# Shaping a nanobody against a flatworm phosphatase

The target is a protein-serine/threonine phosphatase from Macrostomum lignano, possibly a single domain of it: MIQHKVGRQNDRVVFAESLSRGLQIVVDMPCNKVLDRLYVGSIETLTPYYLTLYNIRQIVSVSDCGEGYEELVHTTMHNPATGEDLPLLQYYVGDLTKSQISMHFDSCALFTHHGRVHDKNVLVHCNQGVSRSPAIVTAYLMCLADDMELVEILQALKVMRSKININTAFISQLLDFKTKWARKVWSNIKYELGDWWKVGLDRSRLERYSKRFVERGLQLQEMPEIQRCQNQDE

The starting binder is a 118-residue nanobody: QVQLQESGGGLVQAGGSLRLSCAASGSISIFYAPGWYRQAPGKEREFVAAISWREGTGYADSVKGRFTISRDNAKNTVYLQMNSLKPEDTAVYYCAVQSILIPNARYWGQGTQVTVSS

The predicted pose of the binder on its target:
């Protein structure tokens, strides 16, 4: 079997190998649906095949930075299968305990929601789709569903994509974001988008999957000890 | 459309301090992380510092511990406090913002000269 390389601007070695396997048997899906028009996944999703299969038309791409600082760049990615240039918000942040992944939670949330309300399927991905892109998605969901606890959101995500395992420093940053910022960020998103912000707000899938997590007796075993202070009534 | 105006540059002795300001005209609510960049003679423009609207900060390694970025949202202004200045900090300093919603839409100020004498 000879690998077919796709090209350097849209593809990494991982992409080429995923394309080869996509014609035969795909054991693990590269991305998973979180909500209508919202997907979370790995870099393997960034091929013309998977972008077209999931009709991805807007992308948050989380990758390592070489200089150890968090940077956000808005550009485009060309899909040669459709000829379309897709909005791409590139977030450079490492999957390290020292990384300030929360620095651009607000910008990523605005970009993501903007795509969804304009009828675009939005993909949020990192290299493995295990920690960084799930953290970015979680921050957005805390804005959208401010009456859900962080634990409930994480439970739902774990059922949707079993590989999700957000590092402990990012969990701490998510708790801080929920407490201090999520409602303010959501207010800004509504202000910027006007009446458009109301479109596509169905979050019933989160509630169903959080309940499914509990019903199956699953555990968030590799998460930091999430203080029961998500439920301040205890 | 946003317009950015830097001020506060000038000549300073090594070890001294300067404070740069970046004032924005027009709405910047759809722009992220105002930042400072600099360009020394004969060199490419390089990143210096950025601040999120939630006041999270990032710095280039060459300025960490010496420079502090801050903001005043009421004045629509971003500041760069530069301490312990070195001759290597000599450059034109630019303020920039990038649109969250429009690809490749980055807006720059005209720049302010900082010269650090030895």
């Amino acid at each position: 079997m000879i690998q077919h390389k796709v090209g350097r601007q849209n593809d990494r070695v991982v992409f080429a190998e995923s394309l080869s396997r996509g014609l035969q048997i795909v054991v693990d899906m590269p991305c998973n649906k979180v909500l209508d028009r919202l997907y979370v996944g790995s870099i393997e999703t960034l091929t013309p095949y998977y972008l077209t299969l999931y009709n991805i038309r807007q992308i948050v791409s989380v990758s390592d930075c070489g200089e150890g600082y968090e940077e956000l760049v808005h550009t485009t990615m060309h899909n040669p299968a459709t000829g379309e240039d897709l909005p791409l918000l590139q977030y450079y942040v490492g999957d390290l305990t020292k990384s300030q992944i929360s620095m651009h939670f607000d910008s990523c949330a605005l970009f993501t929601h903007h795509g969804r309300v304009h009828d675009k399927n939005v993909l949020v991905h990192c290299n493995q789709g295990v920690s960084r892109s799930p953290a970015i998605v979680t921050a957005y969901l805390m804005c959208l569903a401010d009456d859900m606890e962080l634990v409930e959101i994480l439970q739902a995500l774990k059922v949707m994509r079993s590989k999700i395992n957000i590092n402990t420093a990012f969990i701490s940053q998510l708790l801080d974001f929920k407490t201090k910022w999520a409602r303010k960020v959501w207010s800004n998103i509504k202000y910027e988008l006007g009446d458009w912000w109301k479109v596509g707000l169905d979050r019933s899938r989160l509630e169903r999957y959080s309940k499914r997590f509990v019903e199956r007796g699953l555990q968030l075993q590799e998460m930091p000890e999430i203080q029961r202070c998500q439920n301040q009534d205890e | 459309q946003v317009q950015l105006q830097e001020s506060g540059g000038g000549l300073v002795q090594a070890g001294g301090s300067l404070r740069l300001s970046c004032a924005a005209s027009g709405s910047i609510s759809i722009f992220y992380a105002p930042g400072w960049y600099r360009q020394a003679p004969g060199k490419e423009r390089e990143f210096v510092a950025a601040i999120s609207w939630r006041e999270g900060t990032g710095y280039a390694d060459s300025v960490k511990g010496r420079f502090t970025i801050s903001r005043d949202n009421a004045k629509n202004t971003v500041y760069l406090q530069m301490n312990s200045l070195k001759p290597e900090d000599t450059a034109v300093y630019y303020c920039a913002v990038q649109s969250i919603l429009i690809p490749n839409a980055r807006y720059w100020g005209q720049g302010t000269q900082v010269t650090v004498s030895s």

The site spans a loop around target Y69, a strand from L72 to T76, and helices carrying M103, L110, W181 and E192. The nanobody's CDR3 loop follows the strand and reaches onto the helices, where CDR1 and CDR2 also make contact. Numbering is sequential along each chain, with no antibody scheme applied.

All structures and binding effects here are computed estimates that only experiments could confirm. Each variant is compared with its parent sequence, the best design up to that point.

## CDR3 along the strand

Does the binder mutation P103D help or hurt? It hurts predicted binding badly. Binder P103 rests against target H74, T75 and T76, and with aspartate the nanobody has no reliable modelled position. Proline's rigid, nonpolar ring may both shape the loop and fit this surface.

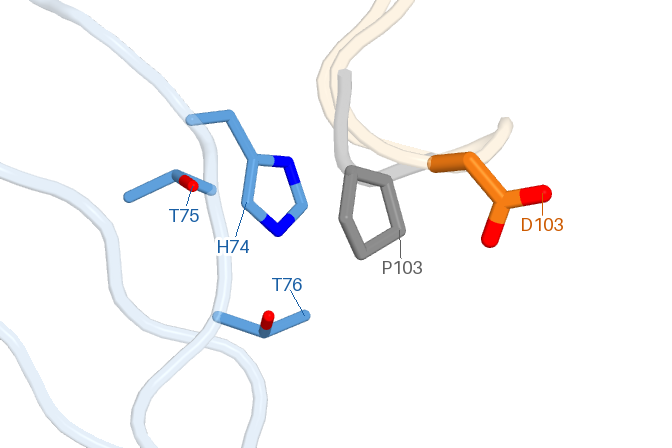
P103D laid onto the earlier design's pose, with the old side chain gray, the new one orange and target H74, T75 and T76 blue. Throughout, dashed lines are the polar contacts of just the one model drawn; the text follows the consensus of the predictions, so the two can differ.

Is complex formation favoured or disfavoured by P103E? It is strongly disfavoured in the prediction. Again no dependable pose emerges, suggesting that a longer acid is no substitute for the ring either.

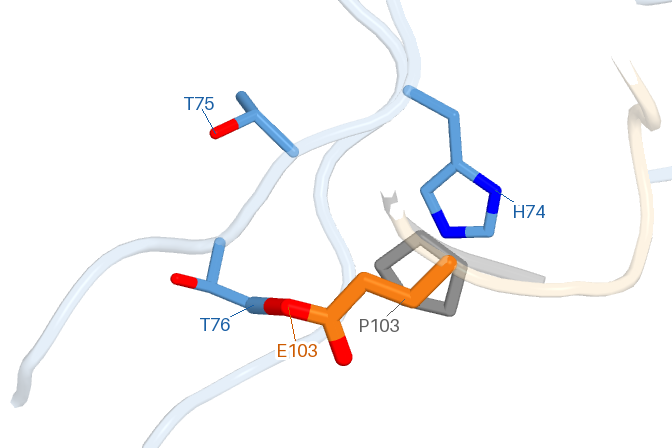
P103E beside target H74, T75 and T76.

## CDR1 and CDR2 at the helices

What is the net effect of F31L? A large predicted gain in binding. Binder F31 has no consistent partner, whereas leucine lies against target E192. Binder Y37 and F47 also pick up target E71, and binder S52 settles against target M103, so the smaller side chain may let the whole nanobody seat better. F31L joins the parent sequence.

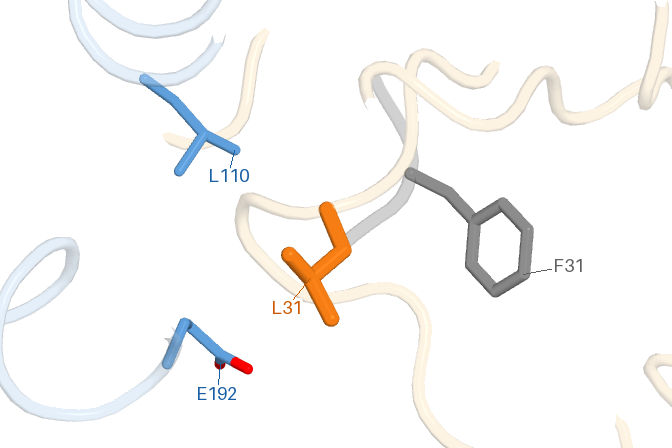
F31L with target L110 and E192.

Does the nanobody bind better with S52T, R54K and P103R together? No, it is predicted to bind far worse. In the parent, S52 and R54 hydrogen-bond to the target backbone at M103 and S102 respectively, and R54 leans on target D106, F177, W181 and V185. The variant cannot be placed with confidence. Since it also gives up the proline, the CDR2 mutations cannot be judged separately.

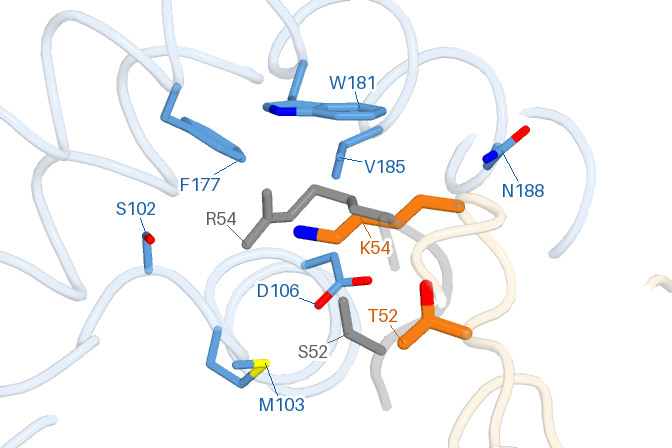
R54K and S52T near target S102, M103, D106, F177 and W181.

## Around the target's loop and strand

Where does G58N land relative to the parent sequence? Far below it in predicted binding. Binder G58 only grazes target E70 and M103. Asparagine adds a hydrogen bond to E70, but binder L31 loses target E192, and binder Y37 and F47 lose target E71. The new bond apparently fails to repay those losses in this parent.

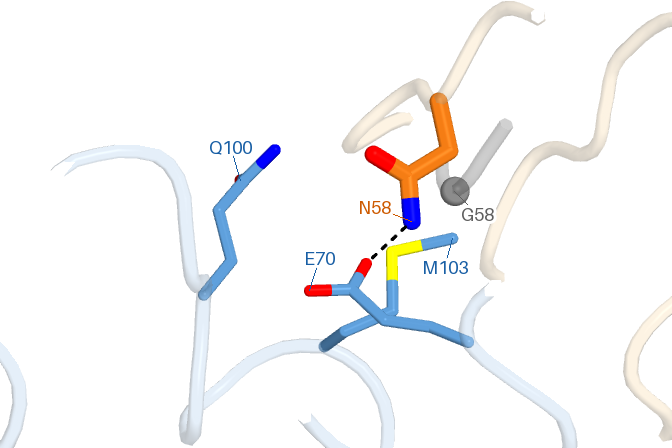
G58N among target E70, Q100 and M103.

Does Q98L help or hurt? It hurts computed binding severely. Binder Q98 hydrogen-bonds to the backbone of target L72 and H74. Leucine still touches both residues, but its side chain cannot form those bonds, a likely reason for the drop. Contacts with target E71 and E192 also disappear.

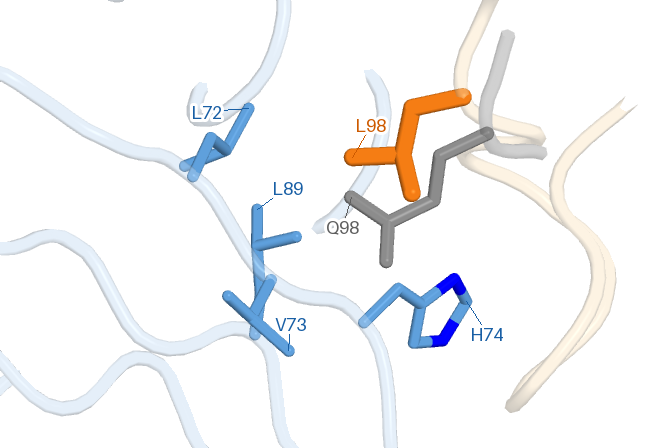
Q98L against target L72, V73, H74 and L89.

## CDR2 and CDR3 across the site

Do T57V, L101S and P103M together favour complex formation? They are predicted to disfavour it heavily. Binder V57 gains a backbone hydrogen bond to target Q100, but serine gives up L101's packing against target L110 and H114. Methionine merely brushes target H74, where proline covers H74 to T76 and P87. Lost CDR3 packing is a plausible cause, though no mutation is isolated.

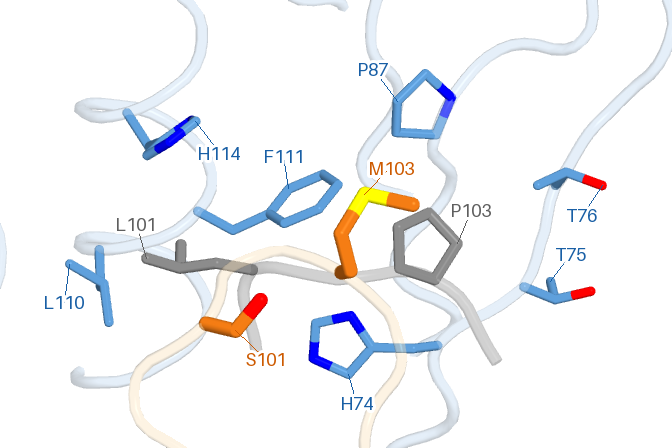
P103M and L101S with target H74, T75, T76, P87, L110 and H114.

What is the net effect of T57L, G58R and S99D? A large loss in modelled binding. Binder R58 meets target Y69 and forms a salt bridge with E70, while binder D99 retains the backbone bond to target H74 and binder L57 finds no steady partner. The pose shifts, bringing binder Y32 onto a target helix and breaking contacts with target E71 and E192. An attractive charge pair does not guarantee a better interface.

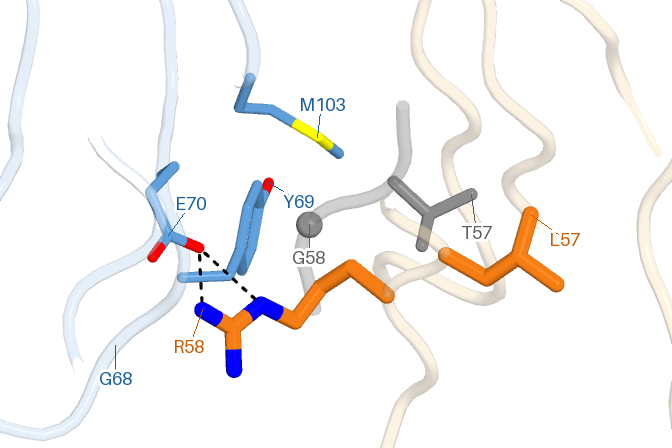
G58R and T57L near target G68, Y69, E70 and M103.

Is binding better with G56D, G58L and Q98I? No, it is expected to be far worse. Binder D56 stays on the fringe, and L58 gains packing against target E70 and M103. Isoleucine at binder position 98 touches target L72 but forfeits glutamine's hydrogen bonds, and contacts with target G68 and E71 go too. This echoes Q98L, although any of the mutations could contribute.

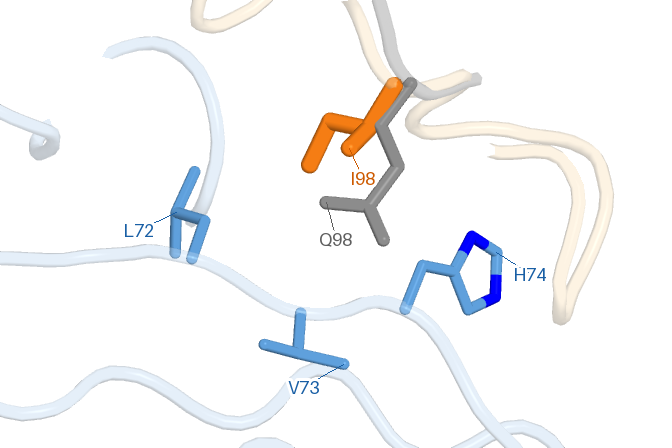
Q98I beside target L72, V73 and H74.

## The helical face and its edges

Where does the variant with L31V, S99G and R106G land? Far below the parent sequence, by prediction. In the parent, L31 contacts target E192, S99 bonds through its backbone to target H74, and R106 skims target E71 to V73. The variant yields no trustworthy pose. Two new glycines might loosen CDR3, and valine might lack leucine's reach.

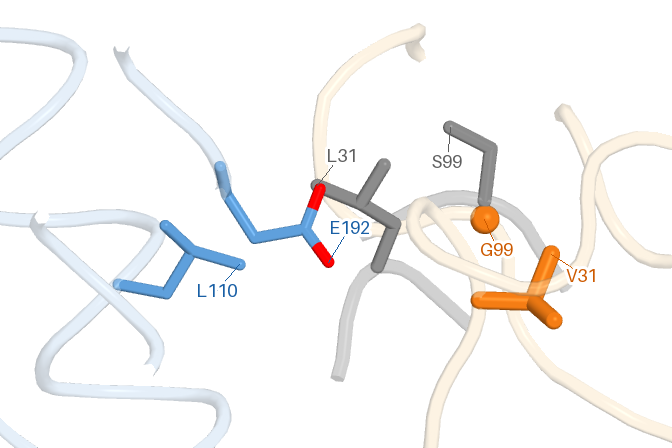
S99G and L31V, with target L110 and E192.

Does T57A help or hurt? It hurts a great deal in the prediction. Threonine and alanine alike make only glancing contact with target M103, so local contacts do not explain the result. Farther away, binder R54 loses target F177, and binder K64 loses its bond to the backbone of target G68.

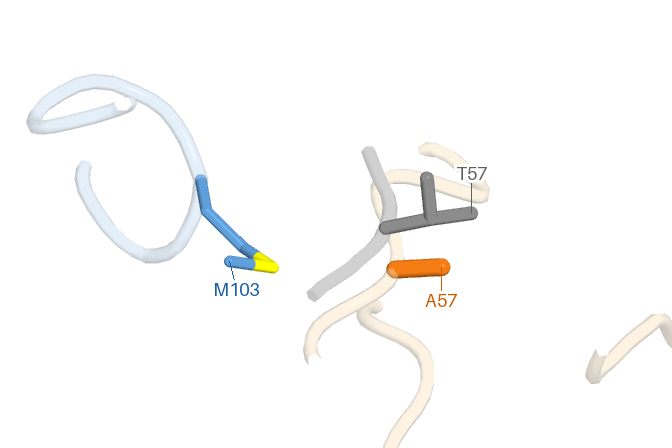
T57A next to target M103.

Is complex formation favoured by I30K? It is predicted to be disfavoured. Binder I30 nestles among target D106, L110, N188 and E192, of which lysine keeps only N188. Binder W53 meanwhile trades packing on target N188 for a hydrogen bond to D106. Despite the nearby acids, this spot seems to prefer a branched hydrophobic side chain to a positive charge.

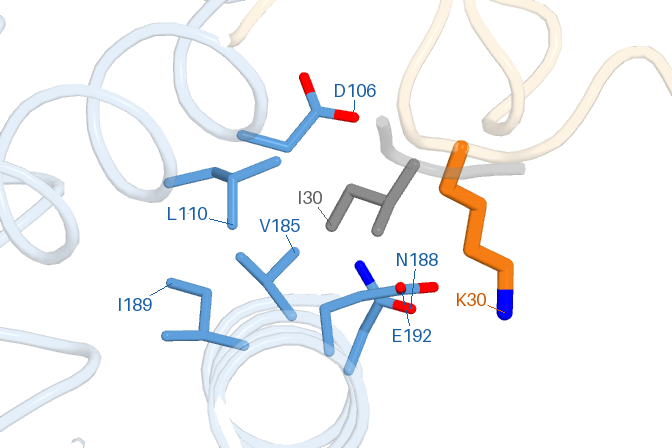
I30K among target D106, L110, N188 and E192.

What is the net effect of A33V? A gain in predicted binding. Binder A33 hardly reaches target L72, while valine rests on target H104, perhaps filling spare room. Binder R54 adds a backbone hydrogen bond to target D106, although some contacts lapse, including binder Q98's bond to target H74. A33V is carried forward alongside F31L.

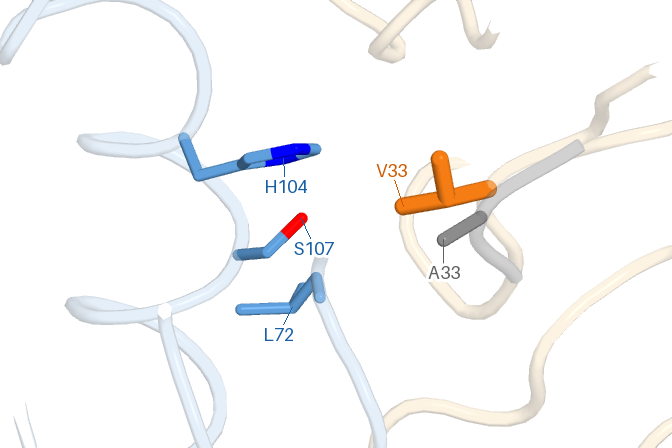
A33V with target L72, H104 and S107.

Does the nanobody bind better with I28L, G58N and I100L? Yes, it is predicted to, and all three are kept. Binder position 28 has no lasting contact before or after. Binder N58 goes beyond glycine's light touch, bonding to the backbone of target Y69 and lying against E71. Binder L100 keeps target S107 and L110 but drops F111 and the backbone bond to H74. Elsewhere, binder L31 gains target L110 as binder L101 leaves it, and binder V33 loses target H104.

G58N fares very poorly alone in the earlier parent, where it bonds to target E70 instead. Its effect may depend on the surrounding sequence, or its companions may outweigh a cost.

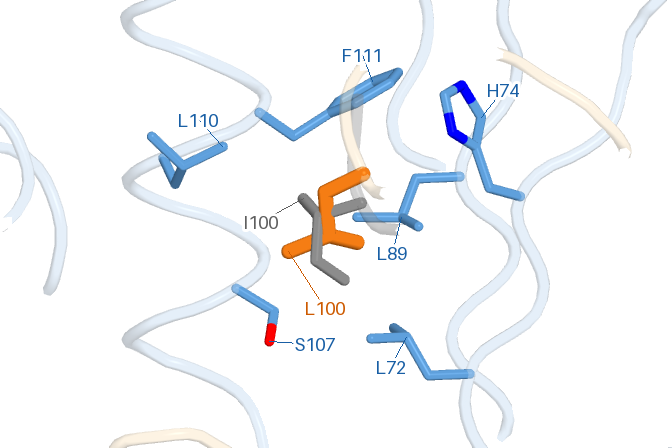
I100L among target H74, S107, L110 and F111.

## The assembled interface

The best design carries I28L, F31L, A33V, G58N and I100L, with a confidently modelled interface and far better predicted binding than the start: QVQLQESGGGLVQAGGSLRLSCAASGSLSILYVPGWYRQAPGKEREFVAAISWREGTNYADSVKGRFTISRDNAKNTVYLQMNSLKPEDTAVYYCAVQSLLIPNARYWGQGTQVTVSS

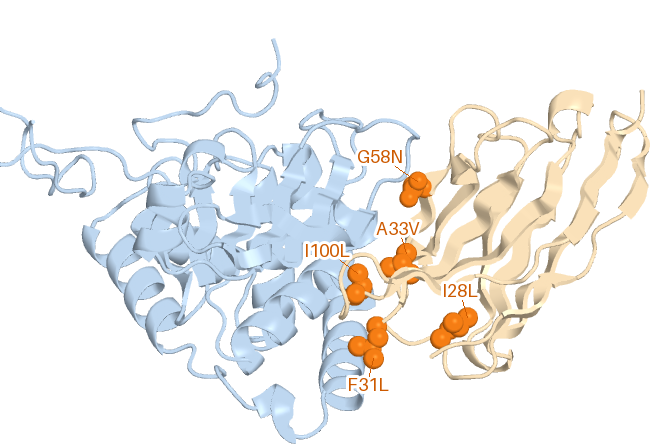
The whole final complex, with the target pale blue, the binder pale orange and side chains that differ from the start as orange spheres.

## What this target wants

Along the target strand, the predictions favour glutamine at binder position 98 for hydrogen bonding and proline at 103 for packing, with the backbones of binder S99 and N104 holding target H74. On the helices, they favour aliphatic side chains at binder positions 30, 31, 33, 100 and 101. Binder S52, W53 and R54 combine hydrogen bonds around target D106 with packing near W181, while binder Y37, F47, N58 and R106 engage the target's Y69 to E71 loop.

The predictions argue against acids at binder position 103, hydrophobic replacements at 98, lysine at 30 and alanine at 57. They also suggest caution at 58, where a new contact can come with the loss of others across the interface.